A histidine near the start of a helix stands at the centre of the binding site on this target, a putative Se/S carrier protein-like domain-containing protein from Gammaproteobacteria. The binder is an 89-residue minibinder. All structures here are computed, and every change in binding is a prediction rather than a measurement.

Target sequence: MTASAVTAMDYIVTFTSSHFALKAESALKKAGMASRLISAPRAISSQCGFCLLLENCDCQDLANKLELLTVAFSHIYTRQLIDGVKHYAQQD

Starting design: NPPTPEEIEAIINFIKALIKDARKMLRGFLANRSKKKKYLKEMKSMAEAVKILGKQKKPILEASPEAMALFKQLKKEVKKYLKIIKLLN

Structure prediction before any mutation:
């Protein structure tokens, strides 16, 4: 069915400093959203070496959710595995 | 469940990144003392993040003597740098 409402994606959120990534992880956890601190992939332009990965997230309007949680973030990327290669697309 | 080796390595590298960022904030302040309010706000935000780290990553920190030593170093340096920024004009 092409009309499936479940479009879980991998998201990467970047930050201007590593301590903002930690604060964001904490805020997401309190809101019931799983995330992991990871080293920023080389394909992503980031001011700091760490970002957040949200795996298999059904995150409709993730930027709006982060803003409502008062999370200071820089950019949001989607991550897709295509033919064994990770592809990143900036969403903002 | 106990922390995995990957989780321990990740937290060690993350704490090292926080130490590097804190040192960069201090160097930035010393290079441009007129931006005291900016650097004070950033270092206070770092201090808040250090408290969160100690609370929410406690099991991982306690599982690794190296991670705990680095965490204590981070706490000490951030407290010191915060005092320096507060005292200088």
């Amino acid at each position: 069915m092409t009309a499936s409402a479940v479009t879980a994606m991998d998201y990467i959120v970047t930050f201007t400093s590593s301590h903002f990534a930690l604060k964001a992880e904490s805020a997401l956890k309190k809101a019931g959203m799983a995330s992991r601190l990871i080293s920023a992939p080389r394909a992503i332009s980031s001011q700091c070496g760490f970002c957040l990965l949200l795996e298999n997230c059904d995150c409709q309007d993730l930027a709006n959710k982060l803003e409502l949680l008062t999370v200071a973030f820089s950019h949001i990327y989607t991550r897709q595995l295509i033919d064994g290669v990770k592809h990143y697309a900036q969403q903002d | 469940n106990p922390p995995t080796p990957e989780e321990i390595e990740a937290i060690i590298n993350f704490i090292k990144a926080l130490i590097k960022d804190a040192r960069k904030m201090l160097r930035g302040f010393l290079a441009n003392r007129s931006k005291k309010k900016k650097y004070l706000k950033e270092m206070k935000s770092m201090a808040e993040a250090v408290k969160i780290l100690g609370k929410q990553k406690k099991p991982i920190l306690e599982a690794s003597p190296e991670a705990m030593a680095l965490f204590k170093q981070l706490k000490k340096e951030v407290k010191k740098y915060l005092k320096i920024i507060k005292l200088l004009n």

The histidine is target H19, and its helix also presents S18, L22, K23, E25 and S26. Beside it lie target S17, in a loop, and L37, I38 and F50, on strands. The binder's first helix covers the strands and the start of the target helix with F14, A17, L18 and D21. Its second helix, from S45 to K57, follows the target helix. Each variant is made from the best design so far, called the working design, and compared with it.

## Variant 1: Q56E

Swapping Q56E in the binder's second helix improves the modelled interface. Glutamine and glutamate both rest against target S26 and hydrogen-bond to it, so the direct contacts do not explain the gain. The negative charge may suit the nearby target K29 and K30. E56 is carried forward.

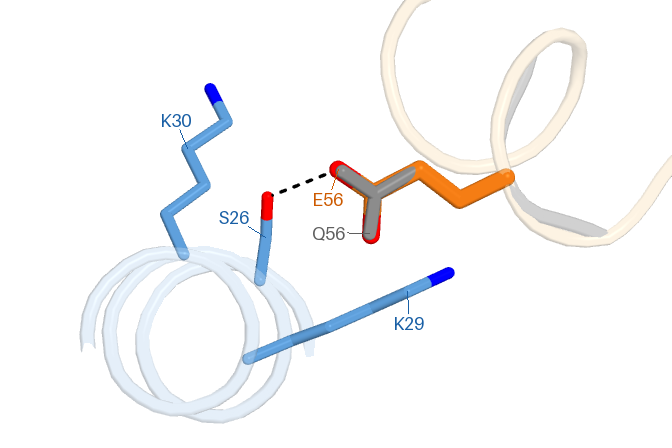
Q56E, with the old side chain in gray, the new one in orange, and target S26, K29 and K30 in blue. Each close-up shows one of several predicted models, with close polar atoms joined by dashes; only those that persist from model to model count as bonds in the text.

## Variant 2: D21E

With D21E, in the first helix, the modelled interface improves. Aspartate hydrogen-bonds to the side chain and backbone of target S18. Glutamate lies against target S17 and S18, bonding to the backbone of S18 and H19 and to the H19 side chain. Exposed backbone NH groups at the start of a helix suit a carboxylate, and the extra methylene probably brings them within better reach. E21 joins the working design.

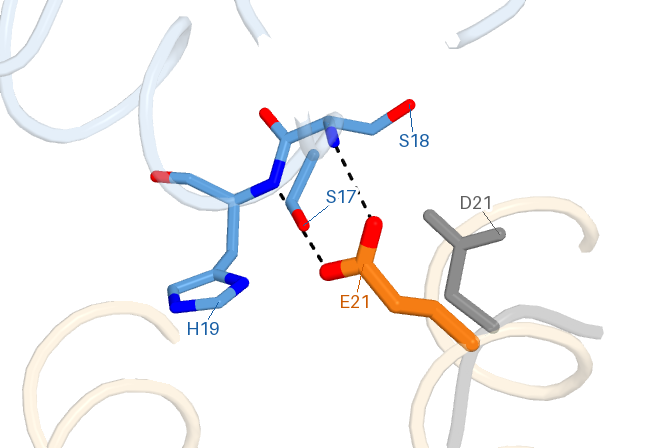
D21E beside target S17, S18 and H19.

## Variant 3: A49Y

The second-helix swap A49Y makes the modelled interface deteriorate sharply. Alanine nestles against target H19 and K23, whereas the tyrosine variant cannot be placed reliably on the target. The likely cause is that a ring has no room where the helices approach so closely. A49 stays.

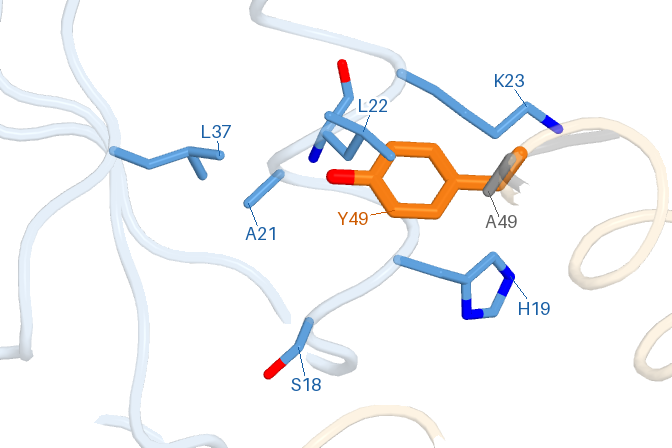
A49Y laid onto the earlier design's pose, with target residues including H19, L22 and K23.

## Variant 4: E56Q

When E56Q restores the starting glutamine, the modelled interface deteriorates. The contact and hydrogen bond with target S26 again survive the exchange. The preference for glutamate therefore holds with E21 present, consistent with a benefit from charge, and E56 is retained.

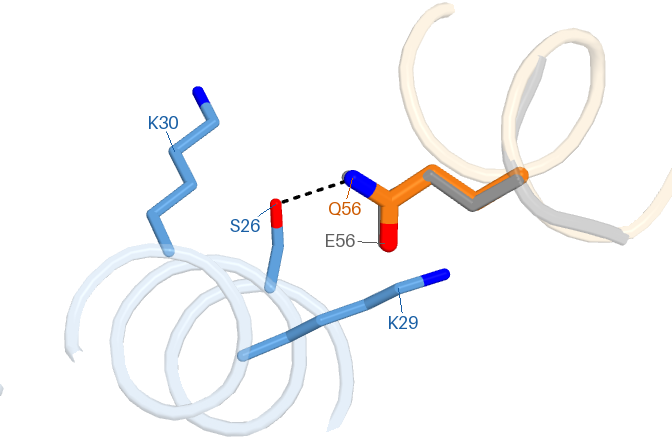
E56Q with target S26, K29 and K30.

## Variant 5: E21K

E21K reverses a charge in the first helix, and the modelled interface deteriorates severely. Glutamate's bonds to target S18 and H19 vanish, and lysine bonds to the backbone of target C48. Binder M46 also loses target H19, and binder A49 loses target K23. A positive group is poorly matched to the start of a helix, which may explain the wider disruption. The working design keeps E21.

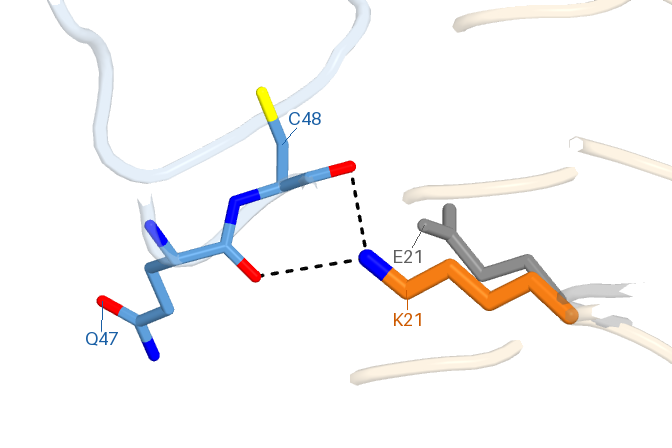
E21K near target Q47 and C48, with the old binder laid onto the new pose.

## Variant 6: F14Y

Adding a hydroxyl through F14Y leaves the modelled interface essentially unchanged. From the first helix, either ring sits among target S18, L22, L37 and F50, and tyrosine adds hydrogen bonds to the backbone of S18 and L22. These may only repay the cost of taking the hydroxyl out of water. F14 remains.

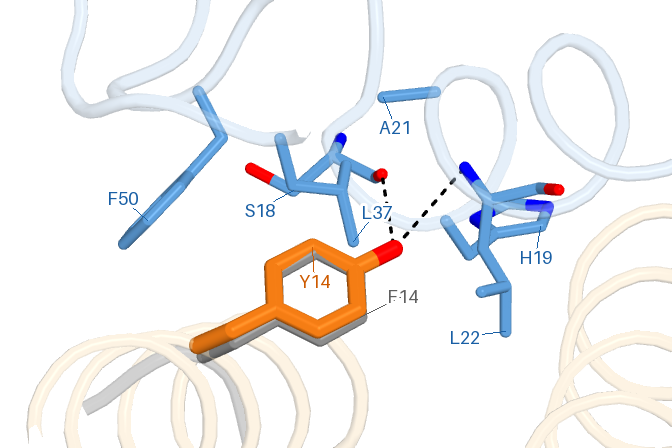
F14Y among target residues including S18, L22, L37 and F50.

## Variant 7: S45Y

After S45Y, in the second helix, the modelled interface deteriorates greatly. Serine hydrogen-bonds to target H19 and K23, while tyrosine gives up those bonds and leans on target F20. Both residues carry a hydroxyl, but tyrosine presumably holds it too far out to serve the same partners. The swap is dropped.

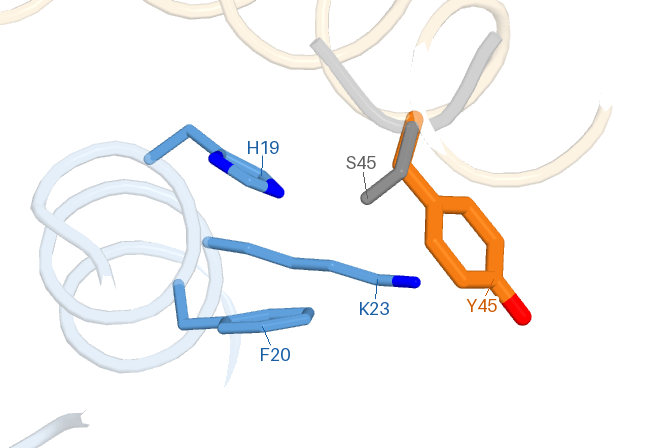
S45Y with target H19, F20 and K23.

## Variant 8: E48R

The charge reversal E48R, in the second helix, brings a steep deterioration of the modelled interface. Glutamate forms a salt bridge with target K23. Arginine pairs with target E25 instead, and the binder sits differently on the target. Repulsion from K23 may drive the shift, for which the new salt bridge appears to be poor compensation. E48 is kept.

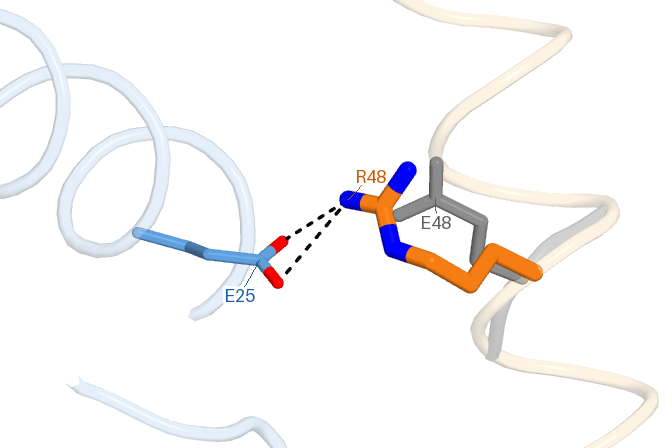
E48R and target E25, with the old binder laid onto the new pose.

## Variant 9: L53Y

With L53Y in the second helix, the modelled interface deteriorates. Both side chains touch target L22, but the surrounding contacts change. Binder E48 gains packing against target K23, and binder A49 against target L22. Meanwhile binder I52 leaves target K23, and binder E21 loses its bond to the backbone of target H19. The larger ring seems to nudge its neighbours out of register, and L53 stays.

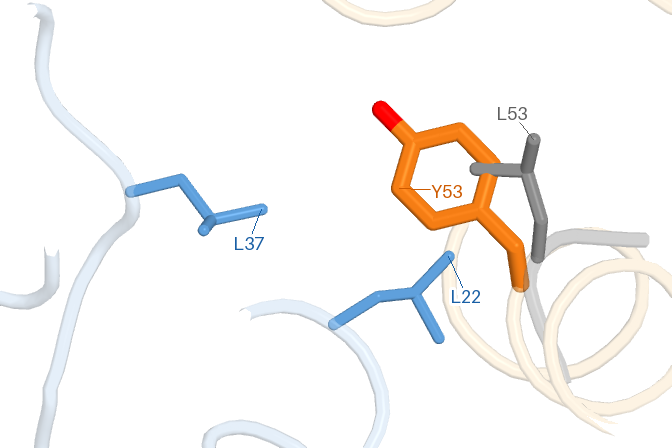
L53Y next to target L22 and L37.

## Variant 10: K57S

Shortening a second-helix side chain with K57S causes the modelled interface to deteriorate drastically. Lysine makes a salt bridge with target E25, and with serine no dependable bound arrangement emerges. Serine has neither the reach nor the charge for that pairing, which may help to fix the binder's position. K57 is retained.

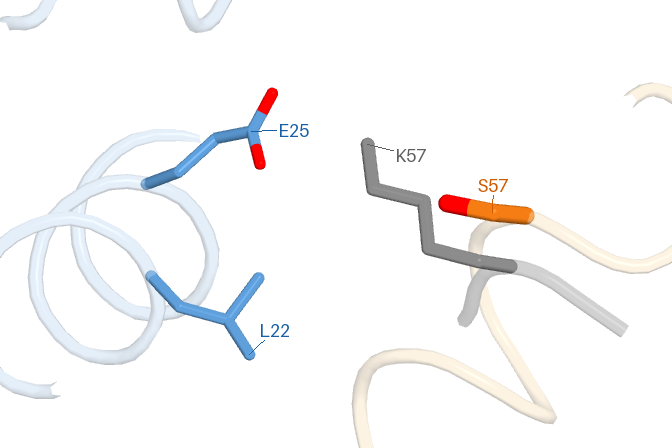
K57S with target L22 and E25.

## Variant 11: A10F

A10F puts a ring early in the first helix, and the modelled interface improves. Alanine has no lasting contact with the target, while phenylalanine reaches L37, I38 and F50 on the target's strands. The gain probably comes from burying more nonpolar surface, extending the patch that binder F14 covers one helical turn away. F10 enters the working design alongside E21 and E56.

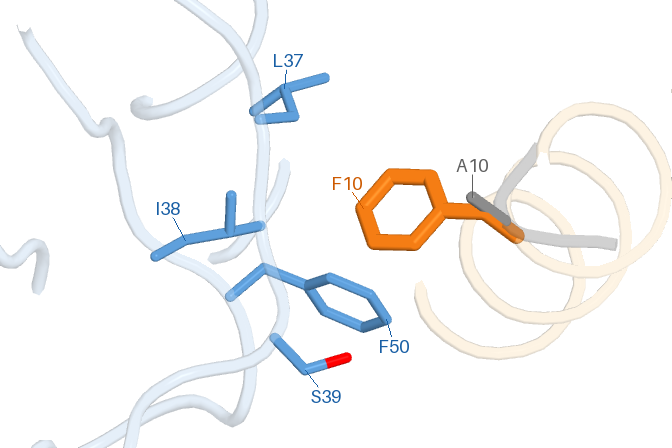
A10F beside target L37, I38, S39 and F50.

## Variant 12: A49L

Under A49L the modelled interface deteriorates heavily. Leucine keeps alanine's contacts with target H19 and K23 and adds L22. Binder M25 also meets target H19, and binder E56 gains a salt bridge with target K29. However, binder S45 loses its hydrogen bonds to target H19 and K23, and binder E48 loses its salt bridge with K23. As with tyrosine here, bulk is the likely problem: the added contacts appear to be worth less than the polar network they displace. Alanine stays.

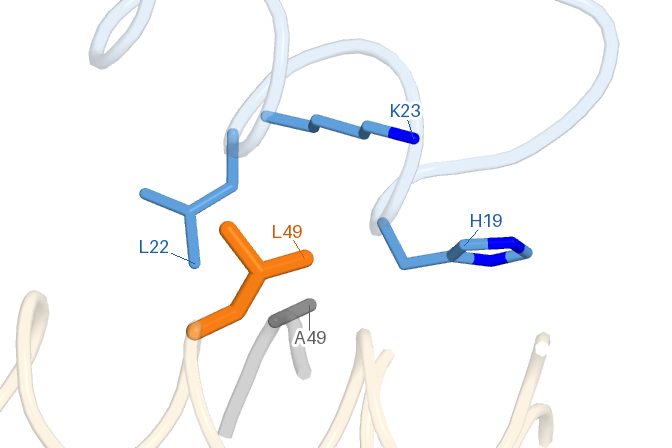
A49L with target H19, L22 and K23.

## Variant 13: F10D

Exchanging a ring for an acid in F10D makes the modelled interface deteriorate. The packing against target L37, I38 and F50 disappears, and aspartate finds no stable partner. This supports the inference that the position contributes by covering hydrophobic surface. The working design keeps F10.

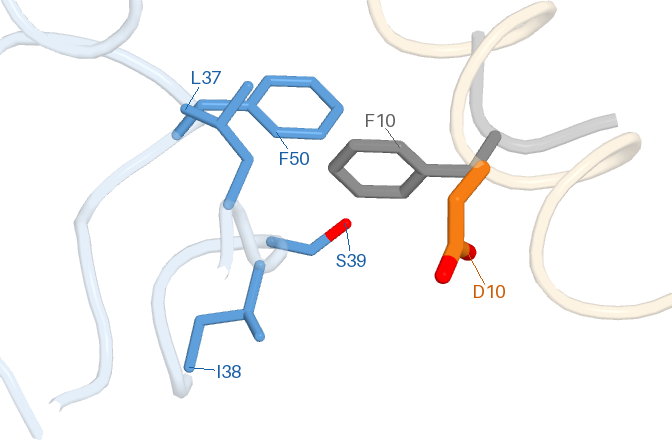
F10D near target L37, I38, S39 and F50.

## Variant 14: E21H

The swap E21H leads the modelled interface to deteriorate. Histidine hydrogen-bonds to target S17 in place of glutamate's bonds to S18 and H19. Binder E42 picks up a bond to target H19, while binder A49 loses touch with target K23. A mostly neutral ring probably caps the target helix less well than a carboxylate does, though it costs less than lysine. E21 remains.

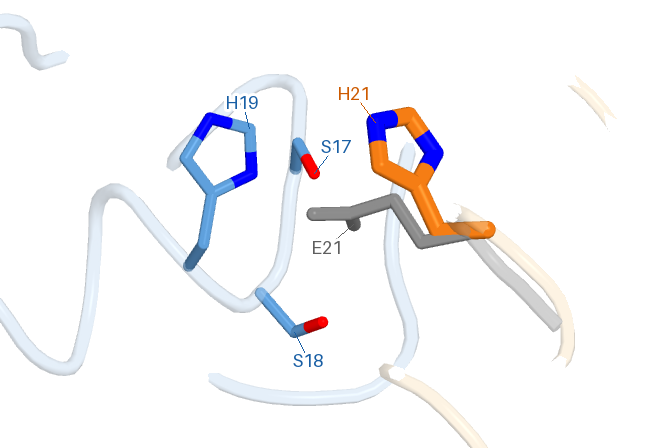
E21H with target S17, S18 and H19.

## Variant 15: M25Y

Following M25Y, in the first helix, the modelled interface holds about level. Methionine only grazes target H19, whereas tyrosine lies against it and hydrogen-bonds to target S17. The contacts do not explain why this brings no gain, although water may compete for such a bond at the edge of a site. M25 is kept.

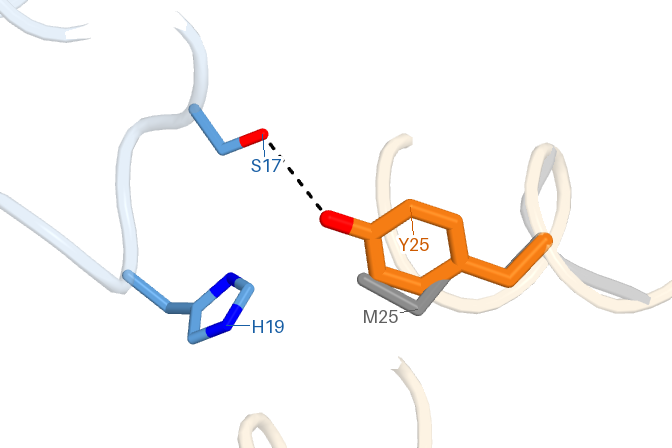
M25Y beside target S17 and H19.

## Variant 16: E48D

Trimming the acid with E48D makes little difference to the modelled interface. Aspartate preserves glutamate's salt bridge with target K23. Set beside the arginine variant, this suggests that charge matters more than length here. The working design retains E48.

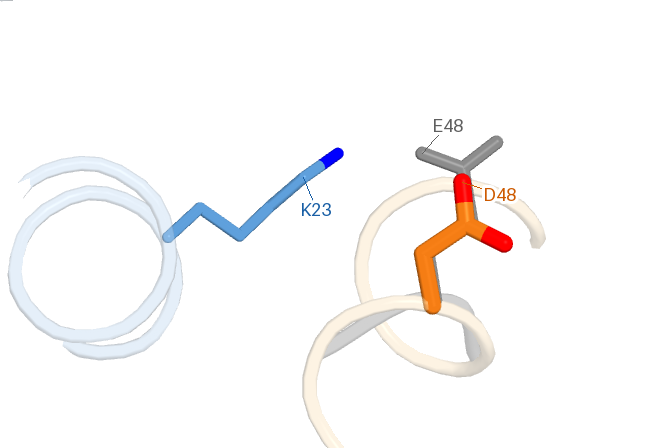
E48D with target K23.

## The resulting design

The best design overall carries A10F/D21E/Q56E. Its modelled interface is greatly improved over the starting one and is predicted with confidence.

Final sequence: NPPTPEEIEFIINFIKALIKEARKMLRGFLANRSKKKKYLKEMKSMAEAVKILGKEKKPILEASPEAMALFKQLKKEVKKYLKIIKLLN

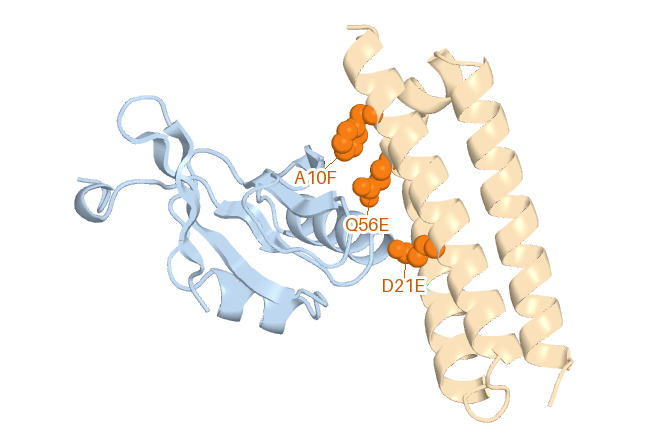
The whole final complex, with the target in pale blue, the binder in pale orange, and the side chains changed by A10F/D21E/Q56E as orange spheres.

On the binder's first helix, the predictions favor aromatic residues at positions 10 and 14 to cover the hydrophobic patch around target L37 and F50, with phenylalanine and tyrosine about equal at 14. At position 21 they prefer glutamate to aspartate, histidine and especially lysine, apparently because it has both the reach and the charge to cap the target helix at S18 and H19. Binder A17 and L18 supply further packing, as do M46 and I52 on the second helix, but no variant tests them.

Along the second helix, the predictions favor small residues facing target H19 and K23: serine at 45 for hydrogen bonding and alanine at 49 for a close fit. Leucine is preferred to tyrosine at 53, against target L22. The favored charges complement the target, with either acid at 48 for K23, lysine at 57 for E25, and glutamate at 56 beside S26 and near K29 and K30.

The changes predicted to cost most, and so the ones to avoid, are added bulk at binder positions 45 or 49, positive charge at 21 or 48, and loss of the lysine at 57. New contacts alone are a weak guide on this target, where the predictions favor covering open hydrophobic surface while leaving the polar network around H19 and K23 intact.